Side-chain swaps in a minibinder against a Leptospira DUF86 protein

The target was a DUF86 domain-containing protein from Leptospira.

Target sequence: MPRDIIVLIEDILKAIDEIFEFVNDITDLNQYRNDVLRKRAVERNLEIIGEVVKKIPDSIKFKNPDVEWRQIAGLRDFIAHGYFEIDDEIIWNTVQVHLKPFRERIKLIQNQV

Starting binder sequence: MTREEKEKIVKKERALANKLAKERFQEDGDEGAGDGVIGDSAIAVVGAYFEKLKALMDFLNSD

Computed backbone of the complex, before any changes:
């Protein structure tokens, strides 16, 4: 298996785990919303995940067709930061509820390589 | 189309994008099947949301 795919998967897992560290001591949406530094760090790491997912070989994506790879790659399109206010509740709920299941799926894909 | 007309469209489309993303989270948030087969739809929702915001920004800035 190409060394590049191993690194790509590790980069995704690292980006996810960093997000958990960024918000480790934040307990609710209002606290998250008002912590601009951590909020921007979370948003950047989500963008990194999308960038890395874009690079994942089609052979891996074909083996995992139930994963919505194109939509996940859309995370890299976080250029709107400077123009549009992001609905922070959407990001916060993703981090609090949904990022861990995604992490576990990436771990399963890691076992395929 | 004028900048003002584009801004009105963008405001409407952003509100719709926010609403749809939140609705999809509520539908997908309880689908923990426990076998690890599902699970990715919420991160995909965020990705699609960002992609839409990018498209709206490009539309607003186009001539």
């Amino acid at each position: 298996m190409p060394r590049d795919i191993i690194v790509l998967i590790e980069d995704i897992l690292k980006a996810i785990d960093e997000i958990f560290e960024f918000v480790n001591d934040i307990t609710d949406l209002n606290q998250y919303r008002n912590d601009v530094l951590r909020k921007r760090a979370v948003e950047r790491n989500l963008e990194i995940i999308g960038e890395v997912v874009k690079k994942i070989p089609d052979s891996i994506k074909f083996k995992n067709p139930d994963v919505e790879w194109r939509q996940i790659a859309g995370l890299r399109d976080f250029i709107a930061h400077g123009y549009f206010e992001i609905d922070d509740e959407i990001i916060w709920n993703t981090v609090q509820v949904h990022l861990k299941p995604f992490r576990e799926r990436i771990k399963l894909i890691q076992n395929q390589v | 189309m004028t900048r003002e007309e584009k801004e009105k469209i963008v405001k409407k489309e952003r509100a719709l994008a926010n609403k749809l993303a939140k609705e999809r989270f509520q539908e997908d948030g309880d689908e923990g099947a426990g076998d690890g087969v599902i699970g990715d739809s919420a991160i995909a929702v965020v990705g699609a949301y960002f992609e839409k915001l990018k498209a709206l920004m490009d539309f607003l800035n186009s001539d």

All structures and outcomes described here were predicted by computation, and none was confirmed by experiment.

1. The first round made the swap Y49->I in the binder's second helix, where the tyrosine lay against target I90 and hydrogen-bonded to the backbone of target D87. The variant ranked lower than the starting design, which remained the baseline. It could not be placed reliably on the target. Isoleucine has no hydroxyl and a shorter reach, so losing the hydrogen bond and the ring's packing was a plausible cause.

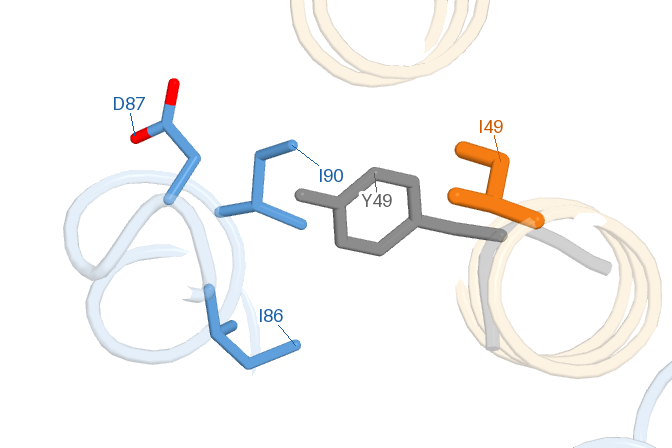
Y49->I overlaid on the earlier pose near target I86, D87 and I90, with the old side chain gray, the new one orange and target residues blue. Here and below, any dashes link polar atoms that lie close in one sampled model; some don't hold up in repeat predictions, and the text doesn't count them.

2. G29->A added a methyl group in the binder's first helix, at a position with no consistent target contact. The ranking stayed about the same, and the swap was not kept. The variant's binding geometry was uncertain, so contacts offered no explanation.

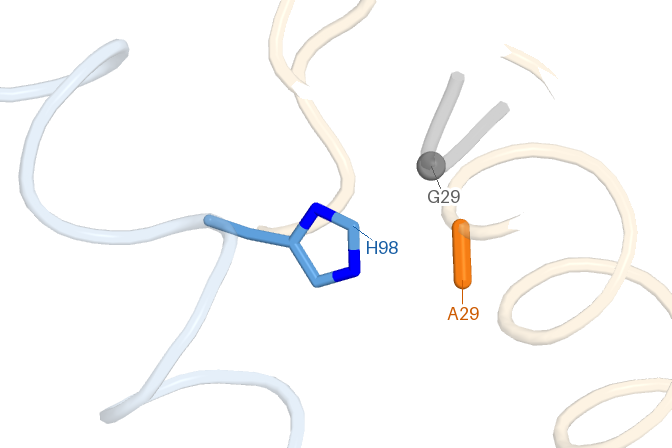
G29->A, shown with target H98.

3. Binder D40, in the second helix, rested on target V67 and hydrogen-bonded to the backbone of target E68. With D40->A, predicted affinity rose, and the variant became the baseline. Alanine kept the V67 contact without the hydrogen bond. Elsewhere, binder L60 replaced L53 against target F84, while binder F25 and I43 lost touch with target N93 and L75, respectively. Removing a charge beside a nonpolar side chain and the acidic E68 may have been worth more than the bond.

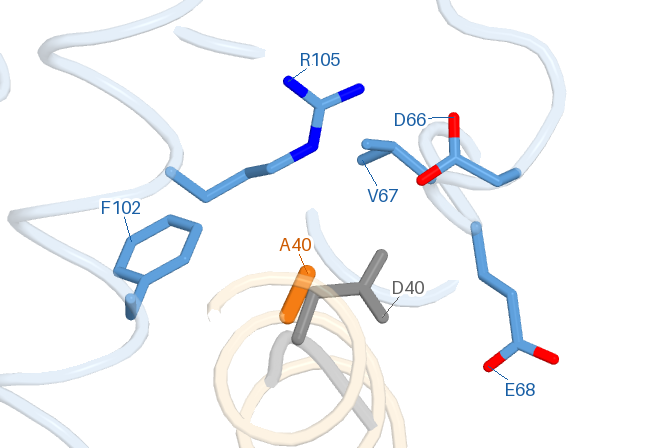
D40->A among target D66, V67, E68, F102 and R105.

4. The swap V46->F enlarged a second-helix residue that sat against target L75 and T94. This design ranked far below the baseline, and no dependable model of its complex emerged. The space between these helical target residues probably suited a compact valine and could not take an aromatic ring.

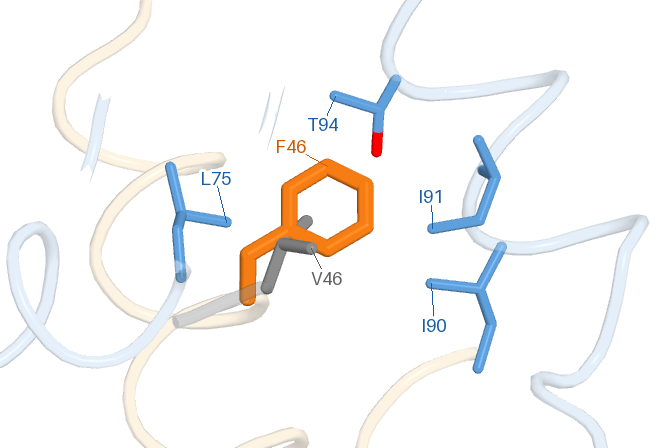
V46->F overlaid on the earlier pose, with target L75, I90, I91 and T94.

5. Binder position 40 changed again with A40->M, replacing the alanine that touched target V67. Predicted affinity fell, so alanine stayed. Methionine retained V67 and reached target F102 and R105, while binder K22 and L53 gained packing against target D87 and F84, respectively. The added contacts did not account for the decline. Since alanine outranked both aspartate and methionine, the site seemed to prefer a side chain that was small as well as nonpolar.

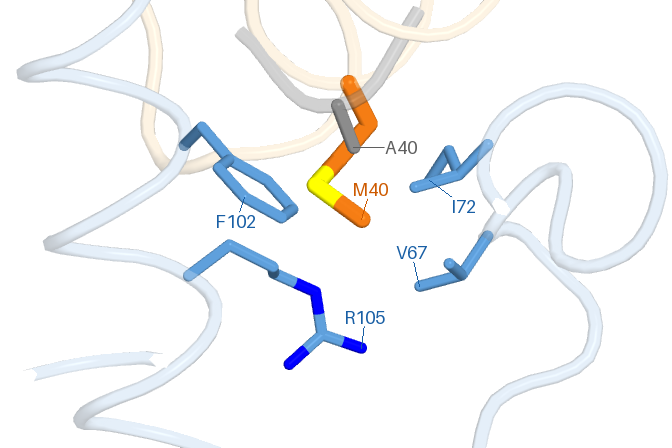
A40->M beside target V67, I72, F102 and R105.

6. Late in the second helix, M57->F replaced a methionine that leaned on target Y83 and F84. The variant ranked lower. Phenylalanine met the same residues, and binder I43 regained target L75, but a hydrogen bond from binder N61 to target Y83 disappeared. A flexible methionine may have fitted the aromatic pair better than a rigid ring did.

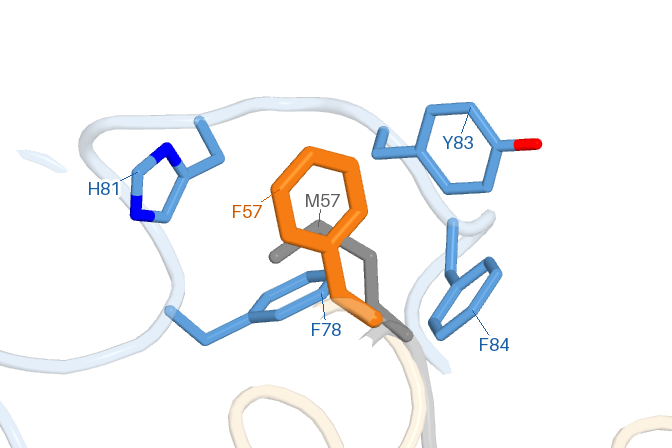
M57->F with target F78, H81, Y83 and F84.

7. In the first helix, binder R14 lay along target F84 and hydrogen-bonded to the backbone of target E85. The swap R14->K left predicted affinity essentially unchanged, and arginine was retained. Lysine preserved the backbone bond, although the F84 contact and the bond between binder N61 and target Y83 were lost. Either long, basic side chain apparently sufficed, and neither lost contact seemed decisive.

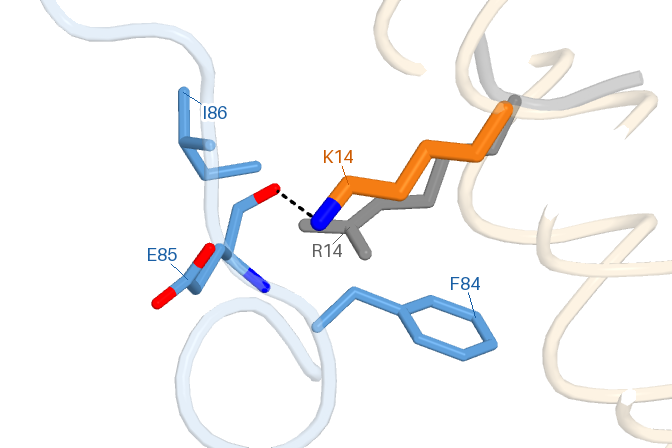
R14->K next to target F84, E85 and I86.

8. K54->R exchanged one basic residue for another in the second helix, where lysine touched target D77. The variant ranked about level with the baseline and was set aside. Arginine maintained the contact and added a salt bridge to D77. The cost of stripping water from both charges and ordering a long side chain may have cancelled the attraction.

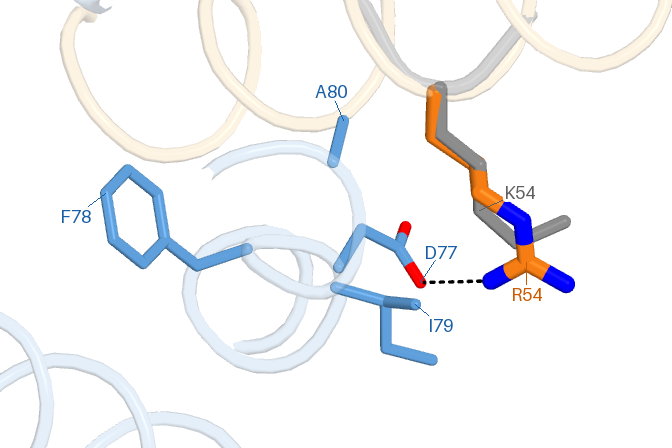
K54->R alongside target D77, F78, I79 and A80.

9. Binder V37, early in the second helix, only grazed target D66 and R105. Shortening it through V37->A made no appreciable difference to predicted affinity, and the baseline stood. Alanine had no persistent partner on the target, suggesting that valine's glancing contacts had contributed little.

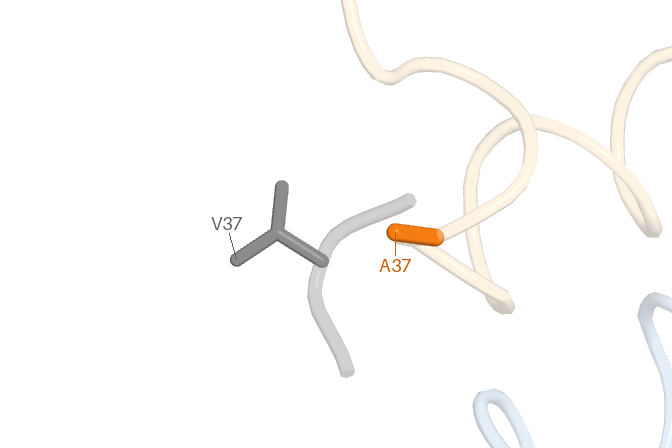
V37->A with the old binder overlaid on the new pose and no target residue near enough to draw.

10. The swap K22->N removed a first-helix lysine that formed salt bridges with target D87 and E89 and lay against E89 and I90. Predicted affinity fell. Asparagine held only the I90 contact, and binder L53 took the place of L60 against target F84. The likeliest cause was that a short, neutral amide could not replace a positive charge facing this acidic pair.

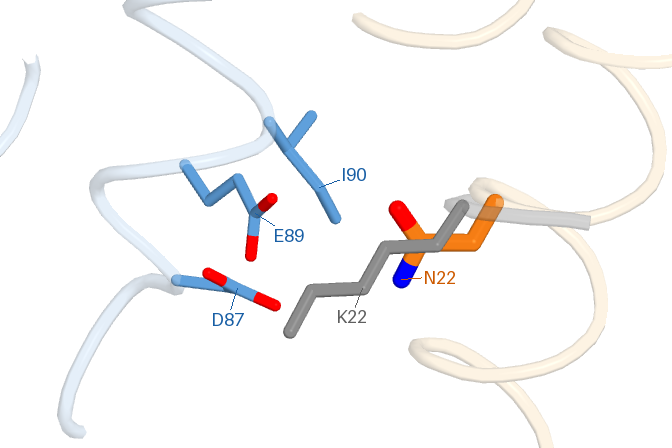
K22->N facing target D87, E89 and I90.

11. One helical turn away, N18->R put a positive charge where asparagine had lightly brushed target D87 and I90. The ranking hardly moved, and the swap was not carried forward. Arginine packed against D87 and formed a salt bridge with it, and binder L53 picked up target F84. Because binder K22 already paired with D87, another cation may have had little to add.

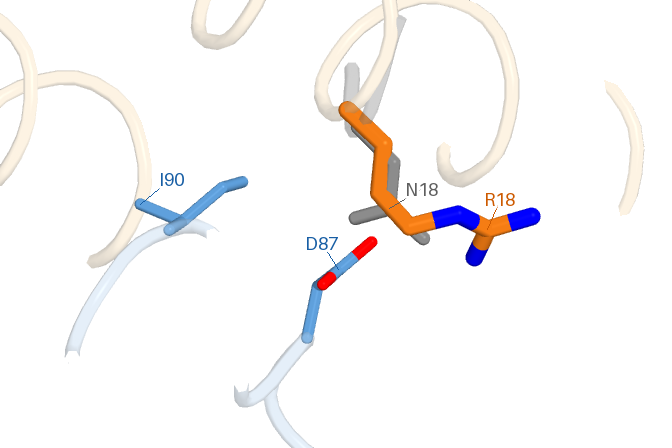
N18->R near target D87 and I90.

12. Binder A42, in the second helix, sat against target H98. After the swap A42->L, the design ranked below the baseline. Leucine still touched only H98, while binder L53 gained target F84 and binder N61 lost its hydrogen bond to target Y83. The extra bulk found no new partner and possibly disturbed the seating of the helix.

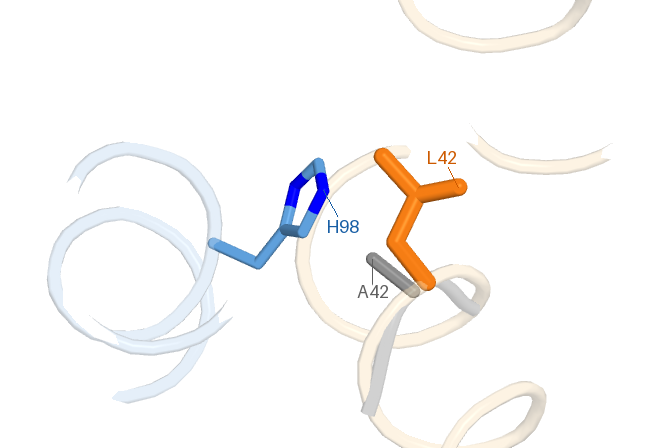
A42->L against target H98.

13. G39->V introduced a branched side chain at a second-helix glycine that made marginal contact with target H98, P101 and F102. The result was a fall in predicted affinity. Valine pressed against P101 and F102, and the bond from binder N61 to target Y83 was again absent. Crowding at a point of close approach may have outweighed the added nonpolar contact.

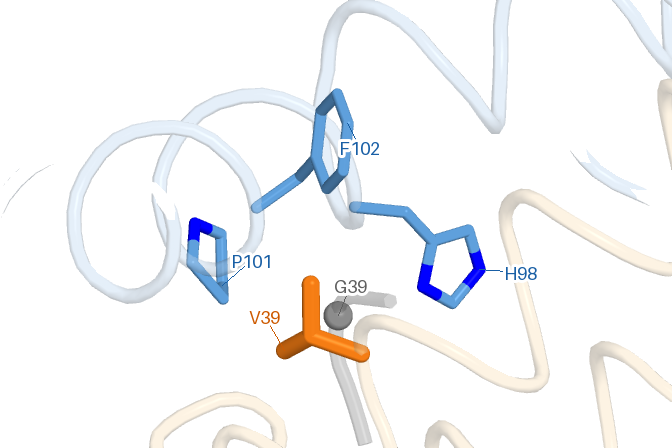
G39->V with target H98, P101 and F102.

14. In the first helix, D28->L replaced an aspartate that had no lasting contact with the target. The variant ranked higher and became the baseline, now carrying both D40->A and D28->L. Leucine had no lasting target contact either. Binder R14 gained packing against target E85, and binder N61 lost its bond to target Y83, but these distant changes did not readily explain the gain. Leucine may have stabilized the helix, or removing a negative charge may have helped near an acidic surface.

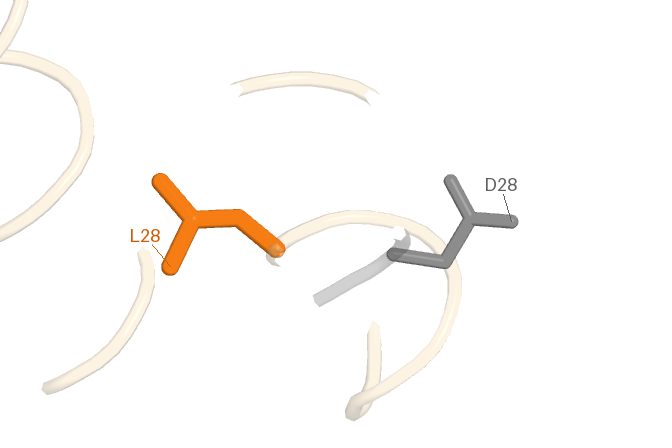
D28->L, with no target residue close enough to be drawn.

15. The swap V37->N placed a polar group where the binder's valine skimmed target D66 and R105. Predicted affinity held roughly steady, so valine remained. Asparagine lay against D66 and hydrogen-bonded to R105, while binder R14 lost its packing with target E85. With valine, alanine and asparagine all faring similarly, this position appeared to be a tolerant edge of the interface.

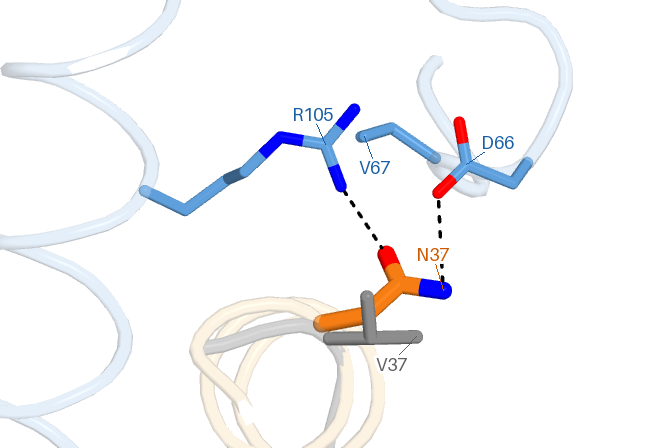
V37->N beside target D66, V67 and R105.

16. Binder I43, in the second helix, nestled against target I72 and F102. When I43->A trimmed it to a methyl group, predicted affinity fell sharply. The prediction settled on no reliable arrangement of the two chains. Alanine probably left a gap between hydrophobic target residues, removing an anchor that the remaining contacts could not replace.

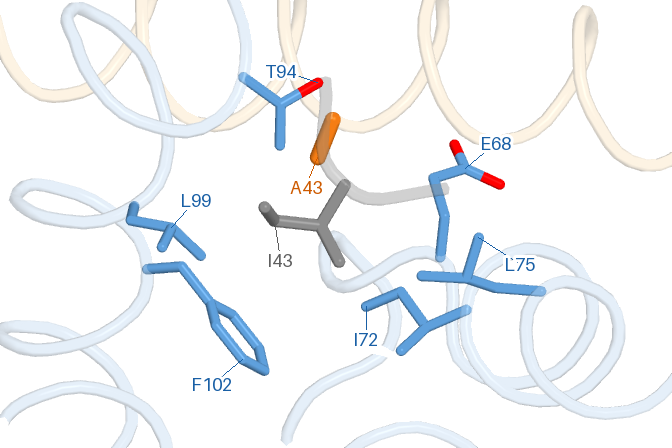
I43->A among target E68, I72, L75, T94, L99 and F102.

17. G47->S added a small polar side chain midway along the second helix, where glycine just reached target Q71, G74 and L75. The variant ranked lower. Serine packed against Q71 and L75, hydrogen-bonding to both backbones and to the Q71 side chain. Binder E51 exchanged its salt bridge with target R70 for a hydrogen bond to Q71 and was no longer close to the like-charged target D77. Binder V46 lost target L75, while binder V37 gained target D66. Making room for serine seemingly cost its neighbours more than the new bonds returned.

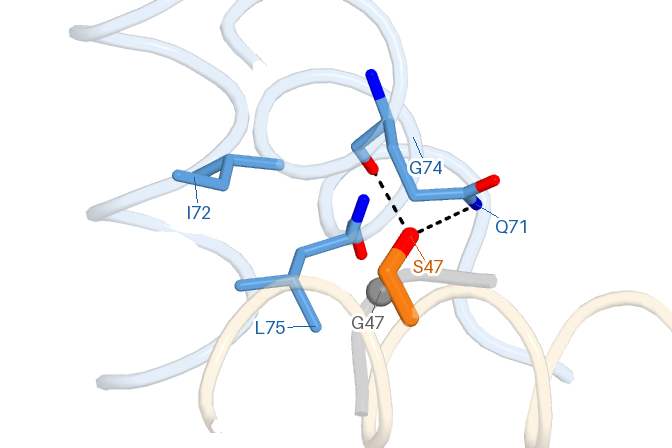
G47->S opposite target Q71, I72, G74 and L75.

18. At the same binder glycine, with its faint contacts to target Q71, G74 and L75, G47->Q introduced a longer amide. Predicted affinity fell steeply, and the complex could not be modelled with confidence. The penalty grew with size from serine to glutamine, suggesting that the binder and target helices passed too closely here to accommodate either.

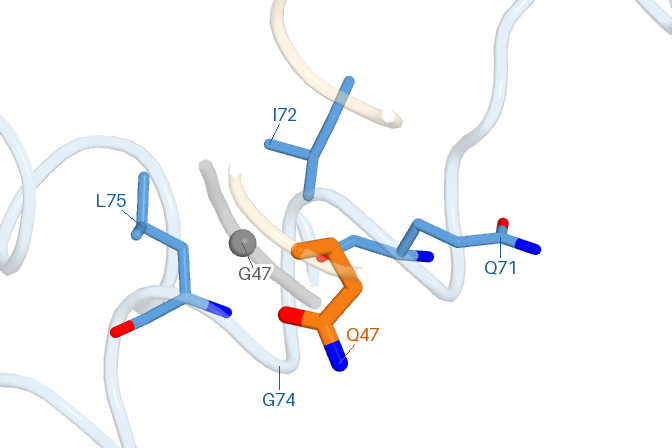
G47->Q with target Q71, I72, G74 and L75.

19. The swap F25->L replaced a first-helix ring that contacted target I90 and H98. This variant ranked far higher and was adopted as the baseline. Leucine kept I90 but gave up H98, and binder R14 lost its packing with target E85. These losses did not explain so large a gain. A smaller hydrophobic side chain may have let the binder settle more comfortably around I90.

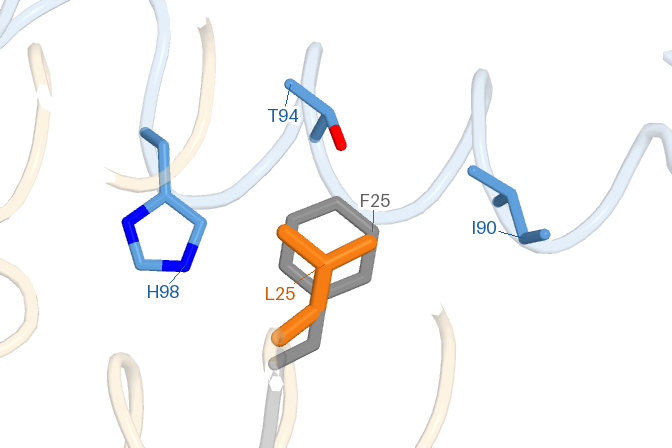
F25->L near target I90, T94 and H98.

The best design overall combined D40->A, D28->L and F25->L. It ranked far higher than the start, and its interface was predicted with confidence.

Final binder sequence: MTREEKEKIVKKERALANKLAKERLQELGDEGAGDGVIGASAIAVVGAYFEKLKALMDFLNSD

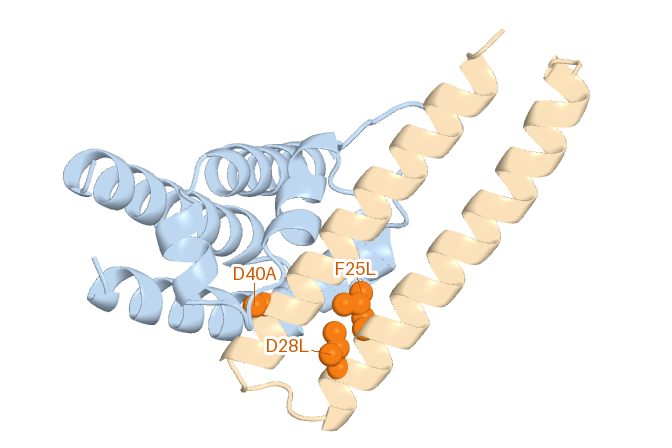
The final complex, with the target pale blue, the binder pale orange and side chains that differ from the start as orange spheres.

Against this target, the predictions favored a closely fitted, largely hydrophobic second helix. Binder I43 needed its bulk against target I72 and F102, binder V46 needed to stay compact against target L75 and T94, and binder Y49 suited target I90 and the D87 backbone. Methionine was preferred to phenylalanine at binder position 57, near target F84. Binder F50 sat among target L46, L75, F78, I86 and I91, although no swap tested its contribution.

In the binder's first helix, the predictions favored lysine at 22 facing target D87 and E89, leucine at 25 against target I90, and leucine over aspartate at 28, outside the contact surface. Either arginine or lysine served at 14. Small residues were preferred where the second helix approached the target, with glycine at binder positions 39 and 47 and alanine at 40 and 42.

The changes to avoid were enlarging those small residues or binder V46, shrinking binder I43, placing an aspartate at 40 and removing the charge at 22. Extra salt bridges or hydrogen bonds from binder positions 18, 37 and 54 left predicted affinity about where it was, so fit appeared to matter more than added contacts.